The target was Spx from Lactococcus, a bacterial regulator of transcription. The site was a patch of helices and loops where exposed leucines and an isoleucine lay beside a serine and several glutamates.

Target sequence: MVTIITKNSSTSCRSARRWLDNHDIHYEEINISRHPFNLTRDILIQILSLEEEGLSALYGRKKKTDPKYQWLVKSLEELSLESALSFLQNHLELLCTPIIFDEKRVQLGYDSENIRKFIPKEKRRVDARRKMSHLREMELLAG

Starting minibinder, 65 residues: NSRVLYIFDLPRGTVYVFLQRGALYAIVRGDNGVANLYEIELTEDPDEIRRLAEEAHRRFRREHQ

Modelled complex:
């Protein structure tokens, strides 16, 4: 199930919804302007598990240097991860939108090229993750 | 800044290890997208990180099944 997190009065959120509609992709919307409580801690953790750049990707690079937001960002970056998630829930103006995700992938912001990864029929069907058969051998993935 | 340092693709769940403000965290995400967060012991030893990630994975599985 694809989920999209949106704000009111956002051209990029409208573009993302239109793109999903035009591609017949079923999705659920969490509008944080109207229903901020629907963006739960569990949803934020799920998004963070999909975003390899970590917490800073959720509020966006430009907010680090924006005089309107930079002190909120600095405050957030001084917190433990648990406290940072709670802080973000109380300062949703920091959140980058739209956020489009499912069980396997995430897209932060609207990008007409990258959003194509949500097209089921265009994707390779054998892209299933391989499970490690040697859990007891303690091997690390590349790295 | 948090950064993903390691990814462990384990049975019925992927573990992501992050460094944030001098602490290590493991996020375990199940195949259905349900996820939880665990603080783990700070270490730079990759073998110890793997052990702690596998421990977080076991805890996640107990808590969600």
């Amino acid at each position: 199930m694809v989920t999209i997190i949106t704000k009111n009065s956002s051209t990029s959120c409208r573009s993302a919804r239109r793109w999903l509609d035009n591609h017949d992709i079923h999705y659920e919307e969490i509008n944080i302007s109207r229903h901020p409580f629907n963006l739960t801690r569990d949803i934020l953790i799920q998004i963070l598990s999909l975003e390899e750049e970590g917490l800073s990707a959720l509020y966006g690079r430009k907010k680090k240097t924006d005089p309107k937001y930079q002190w909120l960002v600095k405050s957030l970056e001084e917190l433990s991860l648990e406290s940072a998630l709670s802080f973000l829930q109380n300062h949703l103006e920091l959140l980058c939108t739209p956020i489009i995700f499912d069980e396997k992938r995430v897209q932060l912001g609207y990008d007409s090229e990258n959003i194509r990864k949500f097209i089921p029929k265009e994707k390779r069907r054998v892209d299933a993750r391989r499970k490690m058969s040697h859990l007891r051998e303690m091997e690390l993935l590349a790295g | 800044n948090s950064r993903v340092l390691y990814i462990f693709d384990l049975p019925r769940g992927t573990v992501y290890v992050f460094l944030q403000r001098g602490a290590l965290y493991a996020i375990v995400r199940g195949d259905n997208g349900v996820a939880n967060l665990y603080e783990i012991e700070l270490t730079e030893d990759p073998d110890e990180i793997r052990r702690l990630a596998e421990e977080a994975h076991r805890r996640f599985r107990r808590e969600h099944q």

All structures and effects on binding described here came from a predictive model, and none was measured at the bench. Each variant was compared with the baseline, the best design up to that point. Swaps were always made in the binder, and the residues it is said to contact belong to the target.

The first variant swapped A to G at position 35, where the alanine, in the binder's fourth strand, rested on target I45. It was disfavored by the calculation and could not be placed reliably. Glycine probably both removed a small hydrophobic contact and loosened the strand.

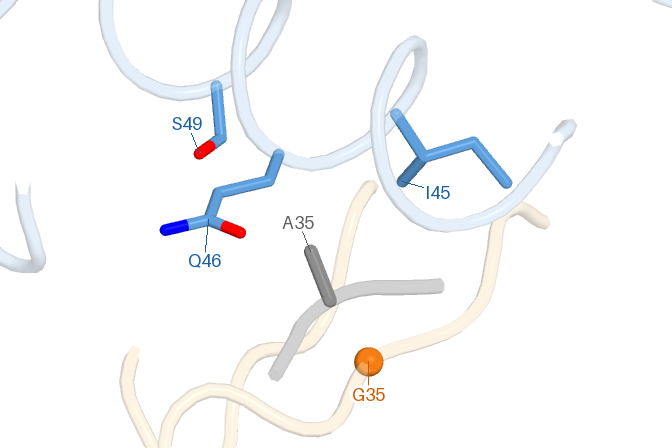
A to G at position 35, with the old side chain gray, the new residue orange, and target I45, Q46 and S49 blue. Dashes in these pictures mark polar contacts in a single prediction; a bond that most other predictions lack is treated as absent in the text.

Y to Q at position 16 replaced a second-strand tyrosine lying against target S49. The calculation favored this variant, which became the baseline. Glutamine kept the contact and added a hydrogen bond to the S49 backbone, which its flexible amide may have reached more easily. The binder also shifted, gaining bonds to target E82 and L76 while losing contacts that included a bond to E78.

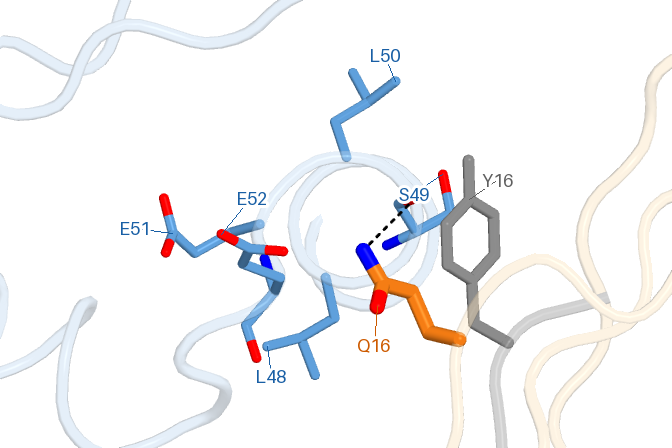
Y to Q at position 16, beside target L48 to E52.

On the third strand, R to S at position 29 exchanged an arginine that hydrogen-bonded to target S49. The swap was strongly disfavored. No dependable pose emerged, perhaps because serine was too short to span the gap.

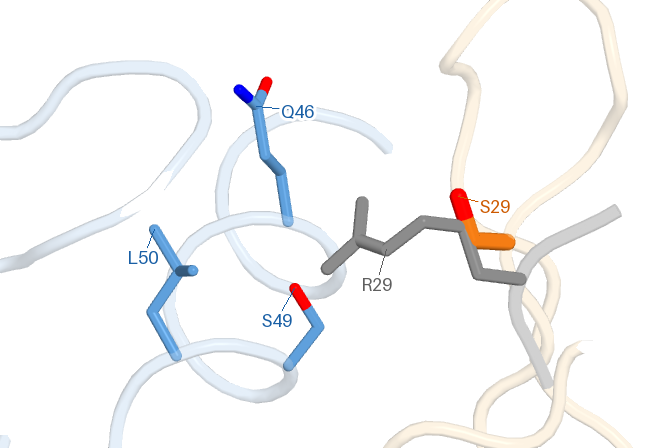
R to S at position 29, near target Q46, S49 and L50.

One variant combined Q to S at position 16, F to L at position 18 and I to A at position 27. The glutamine had bonded to target S49, the phenylalanine had touched L48 and G54, and the isoleucine had covered I45, L48 and S49. The calculation heavily disfavored the set and found no convincing complex. Shrinking three side chains plausibly hollowed out the binding face.

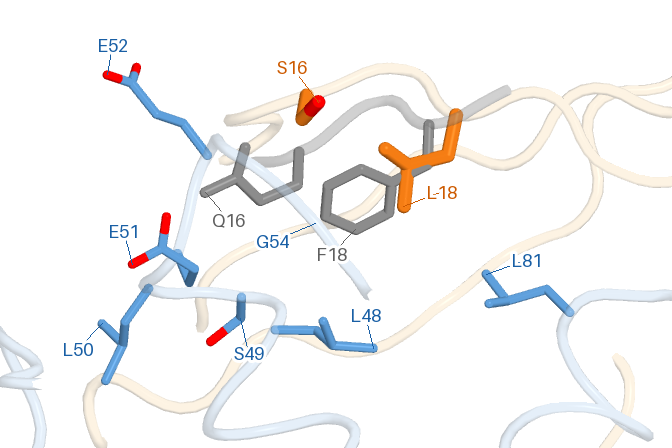
Q to S at position 16 and F to L at position 18, overlaid on the earlier pose near target L48, S49 and G54.

S to R at position 2 altered a loop residue whose backbone bonded to target E82. This was neither favored nor disfavored, and the baseline stood. Arginine found no lasting partner, suggesting that a positive charge here was not enough to help.

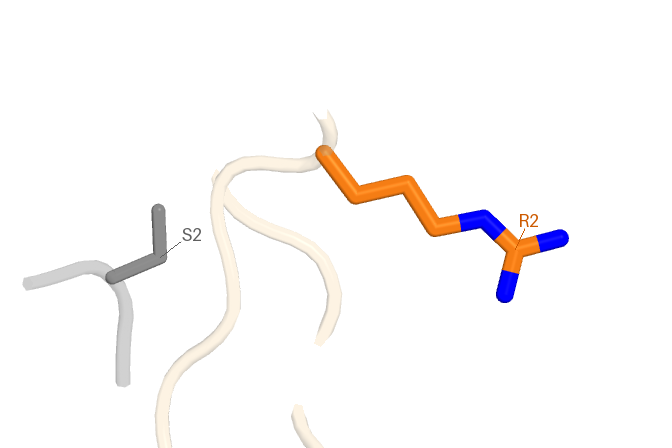
S to R at position 2, with the old binder overlaid on the new pose.

N to R at position 1, I to W at position 27 and R to S at position 29 came together. The old residues had, respectively, grazed target R41 and E82, covered I45, L48 and S49, and bonded to S49. Strongly disfavored, the variant lacked a reliable pose. The serine swap had already been costly alone, so the tryptophan's effect remained unknown.

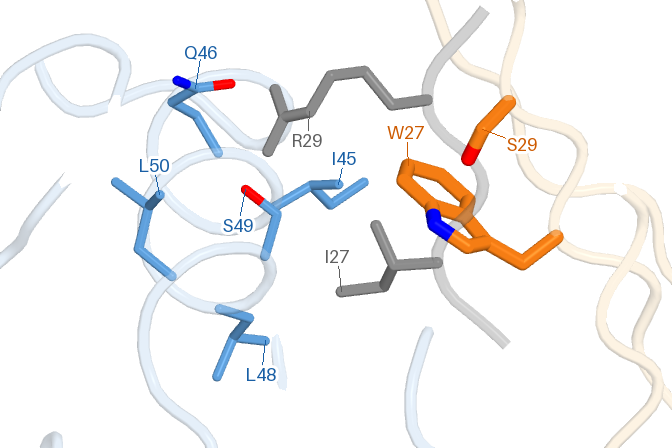
I to W at position 27 and R to S at position 29, overlaid on the earlier pose near target I45, L48 and S49.

Another variant joined S to H at position 2, Y to F at position 25 and I to N at position 27. The serine had bonded to target E82, the tyrosine had touched L81 and bonded to its backbone, and the isoleucine had contacted I45, L48 and S49. The calculation disfavored it by a wide margin, leaving its placement uncertain. Losing the tyrosine hydroxyl or setting an amide against hydrophobic residues could each have contributed.

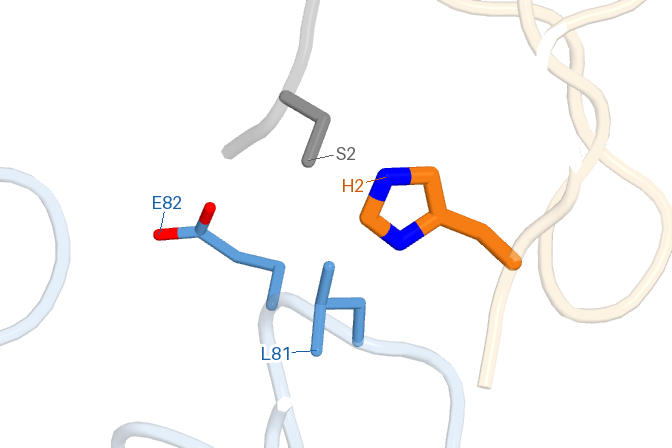
S to H at position 2, overlaid on the earlier pose near target L81 and E82.

R to N at position 29 substituted a neutral amide for the arginine bonded to target S49. It was disfavored, with no trustworthy pose. Asparagine can donate hydrogen bonds, but presumably lacked arginine's reach.

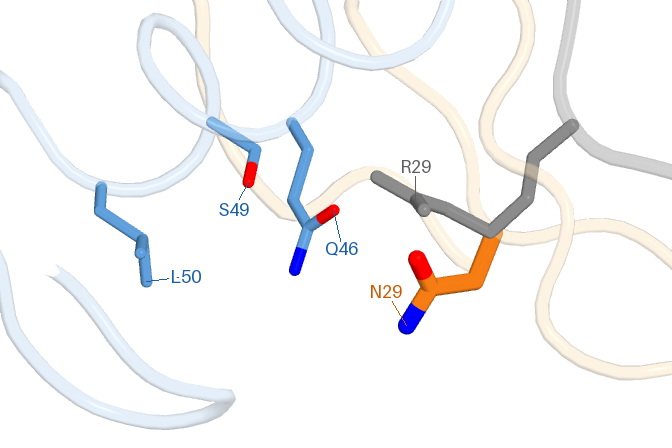
R to N at position 29, near target Q46, S49 and L50.

Q to N at position 16 shortened by one methylene the side chain bonded to the target's S49 backbone. The calculation disfavored the swap and could not settle on a pose. Since the amide was retained, length appeared to matter.

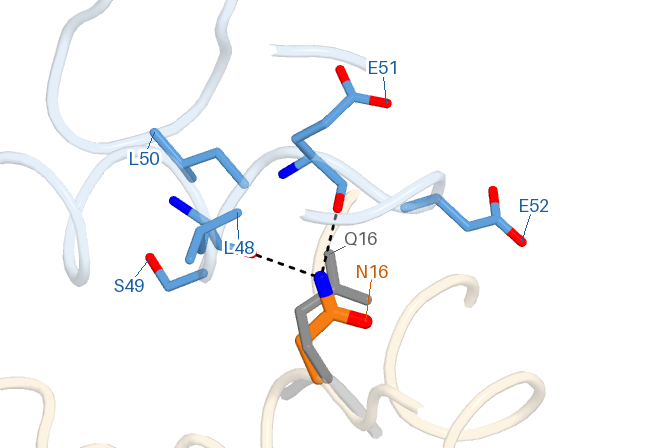
Q to N at position 16, beside target L48 to E52.

N to Y at position 1 and S to K at position 2, both near target E82, accompanied Q to F at position 20. That glutamine had touched L81 and bonded to the backbones of L76, E77 and L79. The combination was sharply disfavored. No clear complex formed in the model, possibly because phenylalanine could not replace those bonds, although no swap was isolated.

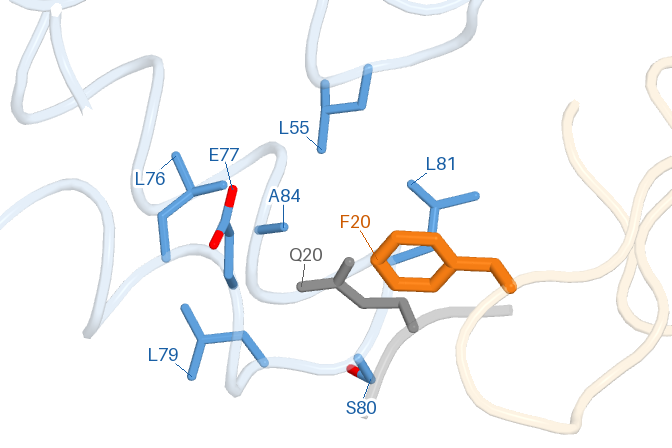
Q to F at position 20, near target L76, E77, L79 and L81.

S to K at position 2 was also combined with R to N at position 29 and L to Y at position 37. The serine had bonded to target E82 and the arginine to S49, while the fourth-strand leucine lay on I45 and L81. This variant was favored by the calculation, and all three swaps entered the baseline. Lysine bonded to the L48 backbone and touched G54, and asparagine bonded to S49. Tyrosine preserved the leucine's contacts while bonding to both the side chain and backbone of E82. Because asparagine alone had been disfavored, the gain likely came from one or both companions.

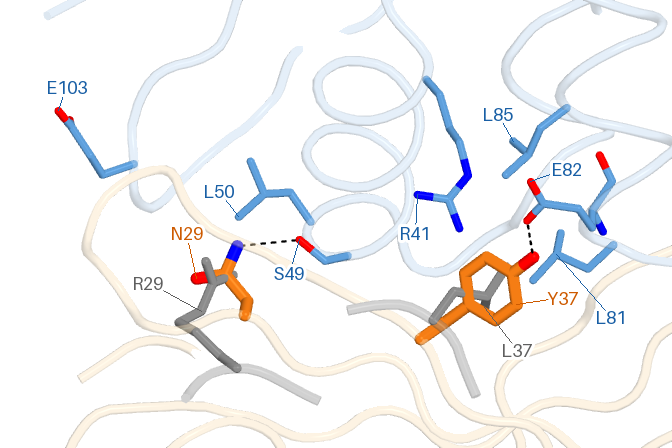
L to Y at position 37 and R to N at position 29, with target S49, L81, E82 and L85.

Next came Q to K at position 16, Q to F at position 20 and Y to A at position 37, replacing residues bonded to target S49, L79 and E82, respectively. The calculation strongly disfavored them. Lysine kept the S49 backbone bond and phenylalanine nestled against L55, S80, L81 and A84, but alanine only brushed the target. The new packing apparently could not offset the lost tyrosine contacts and L79 bond.

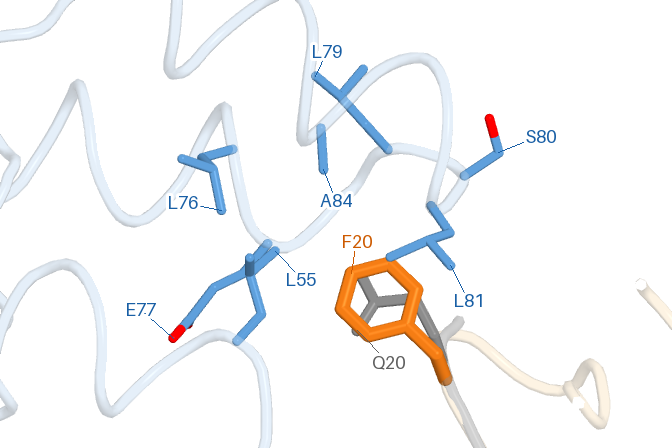
Q to F at position 20, among target L55, L79, S80, L81 and A84.

N to R at position 29, N to D at position 32 and H to Y at position 57 were made together. The first asparagine had bonded to target S49, the second had skimmed E103 from a loop, and the helical histidine had no persistent contact. The result was heavily disfavored and gave no reliable pose. Repulsion between the aspartate and E103 was one possible cause.

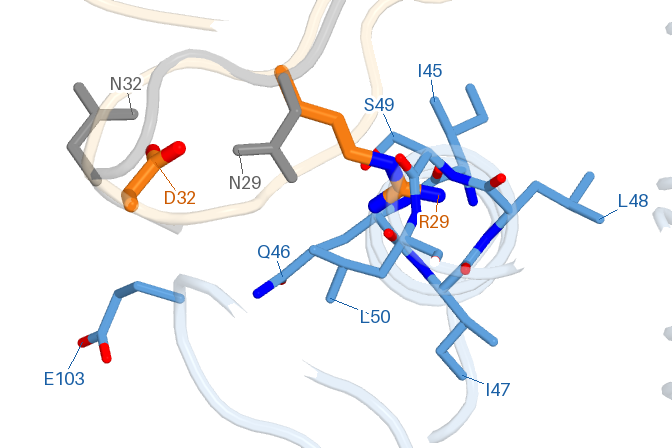
N to R at position 29 and N to D at position 32, overlaid on the earlier pose near target S49, L50 and E103.

N to D at position 29 turned the amide bonded to target S49 into a carboxylate. The calculation greatly disfavored it. Aspartate still touched S49 but lost the bond, probably because it could not donate hydrogen, and its charge may have suited this acidic surface poorly.

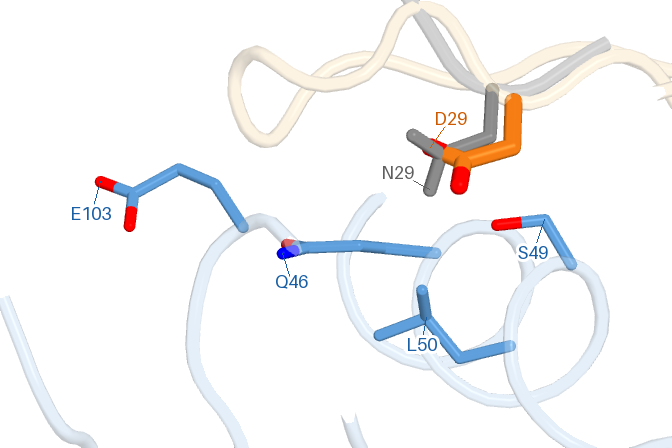
N to D at position 29, near target S49, L50 and E103.

With K to F at position 2, a ring replaced the lysine that met target G54 and the L48 backbone. This variant was strongly disfavored. Phenylalanine held no stable contact, and binder N29 lost its hold on S49, although binder Q16 gained contacts with S49 and E51. The lysine's amine may therefore have helped anchor the pose.

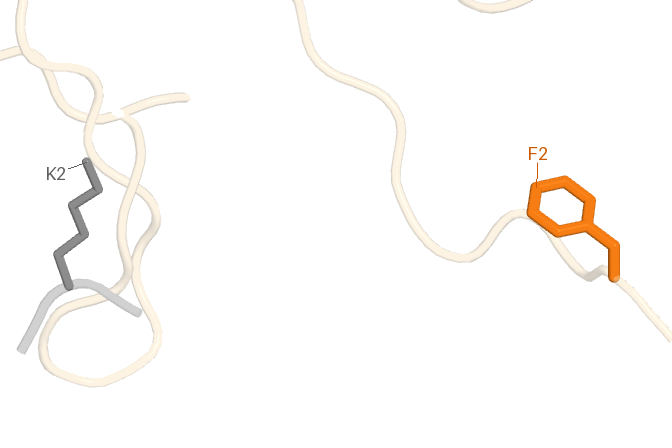
K to F at position 2, with the old binder overlaid on the new pose.

N to S at position 29 placed a hydroxyl where the amide had bonded to target S49. The calculation disfavored the change. Serine, seemingly too short, scarcely reached S49, and binder Y37 lost its bond to the E82 backbone, though binder G33 gained one to Q46.

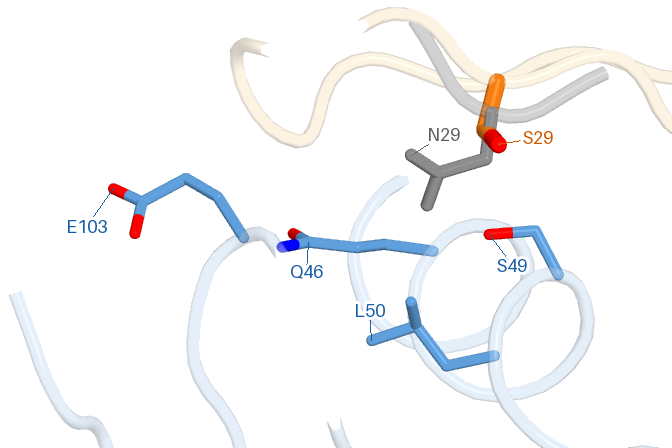
N to S at position 29, near target Q46, S49 and L50.

Q to V at position 16 put a branched, strand-forming residue in place of the glutamine bonded to the target's S49 backbone. It was disfavored by a large margin. Valine touched S49 without bonding, and binder Q20 and R21 lost contacts around target L79 and L81, suggesting that the disturbance spread across the interface.

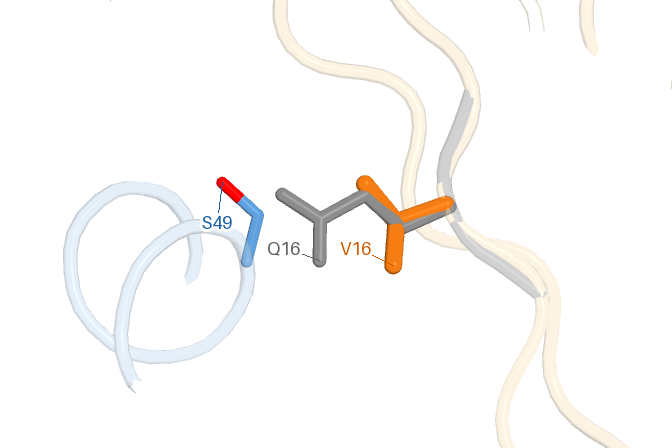
Q to V at position 16 beside target S49, with the old binder overlaid on the new pose.

N to R at position 29, made alone, lengthened the side chain that touched and bonded to target S49. The calculation strongly favored this variant, making it the baseline. Arginine retained that bond, added others to the backbones of S49 and E103, and leaned on L50. Binder R21 gained backbone bonds to target E77 and L79, while binder Q16 and Q20 lost their bonds. Length and multiple donors likely explained the gain, and the earlier setback with this swap probably arose from its companions at positions 32 and 57.

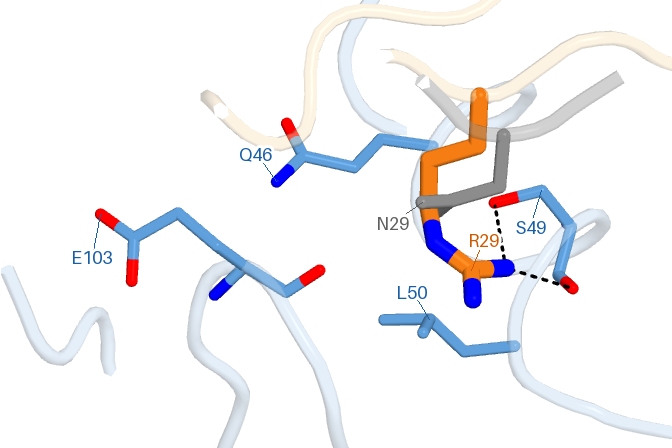
N to R at position 29, near target S49, L50 and E103.

That variant was the best overall, strongly favored over the start and with a confidently predicted interface. It carried S to K at position 2, Y to Q at position 16 and L to Y at position 37, with the original arginine back at position 29.

Final sequence: NKRVLYIFDLPRGTVQVFLQRGALYAIVRGDNGVANYYEIELTEDPDEIRRLAEEAHRRFRREHQ

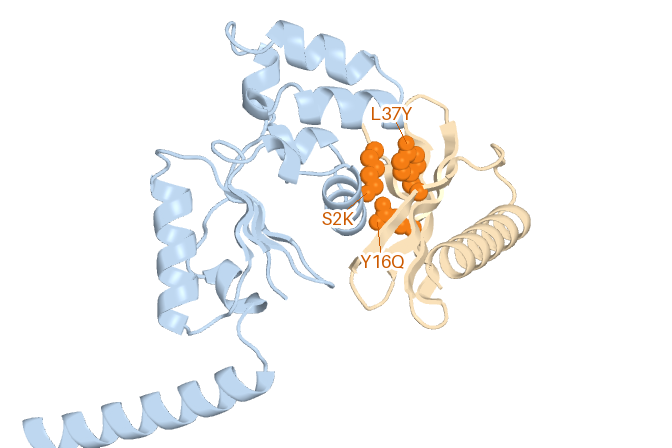
The final complex, with the target pale blue, the binder pale orange and side chains differing from the start as orange spheres.

For this target, the predictions favored a hydrophobic strand face bordered by hydrogen-bond donors that reached exposed backbone. Binder F18, Y25, I27, A35 and Y37 covered target I45, L48, L81 and L85, with Y37 also bonding to E82. Around them, long basic side chains served as anchors: binder R29 at target S49 and E103, K2 at L48 and E51, and R21 at E77 to L79. Single swaps supported arginine at position 29 most clearly, and also glutamine at position 16, although the final contacts did not explain the latter preference. The predictions argued against short or acidic residues at position 29, asparagine or valine at 16, phenylalanine at 2 and glycine at 35. Replacing binder I27 or placing phenylalanine at position 20 was also consistently disfavored, but was examined only alongside other swaps.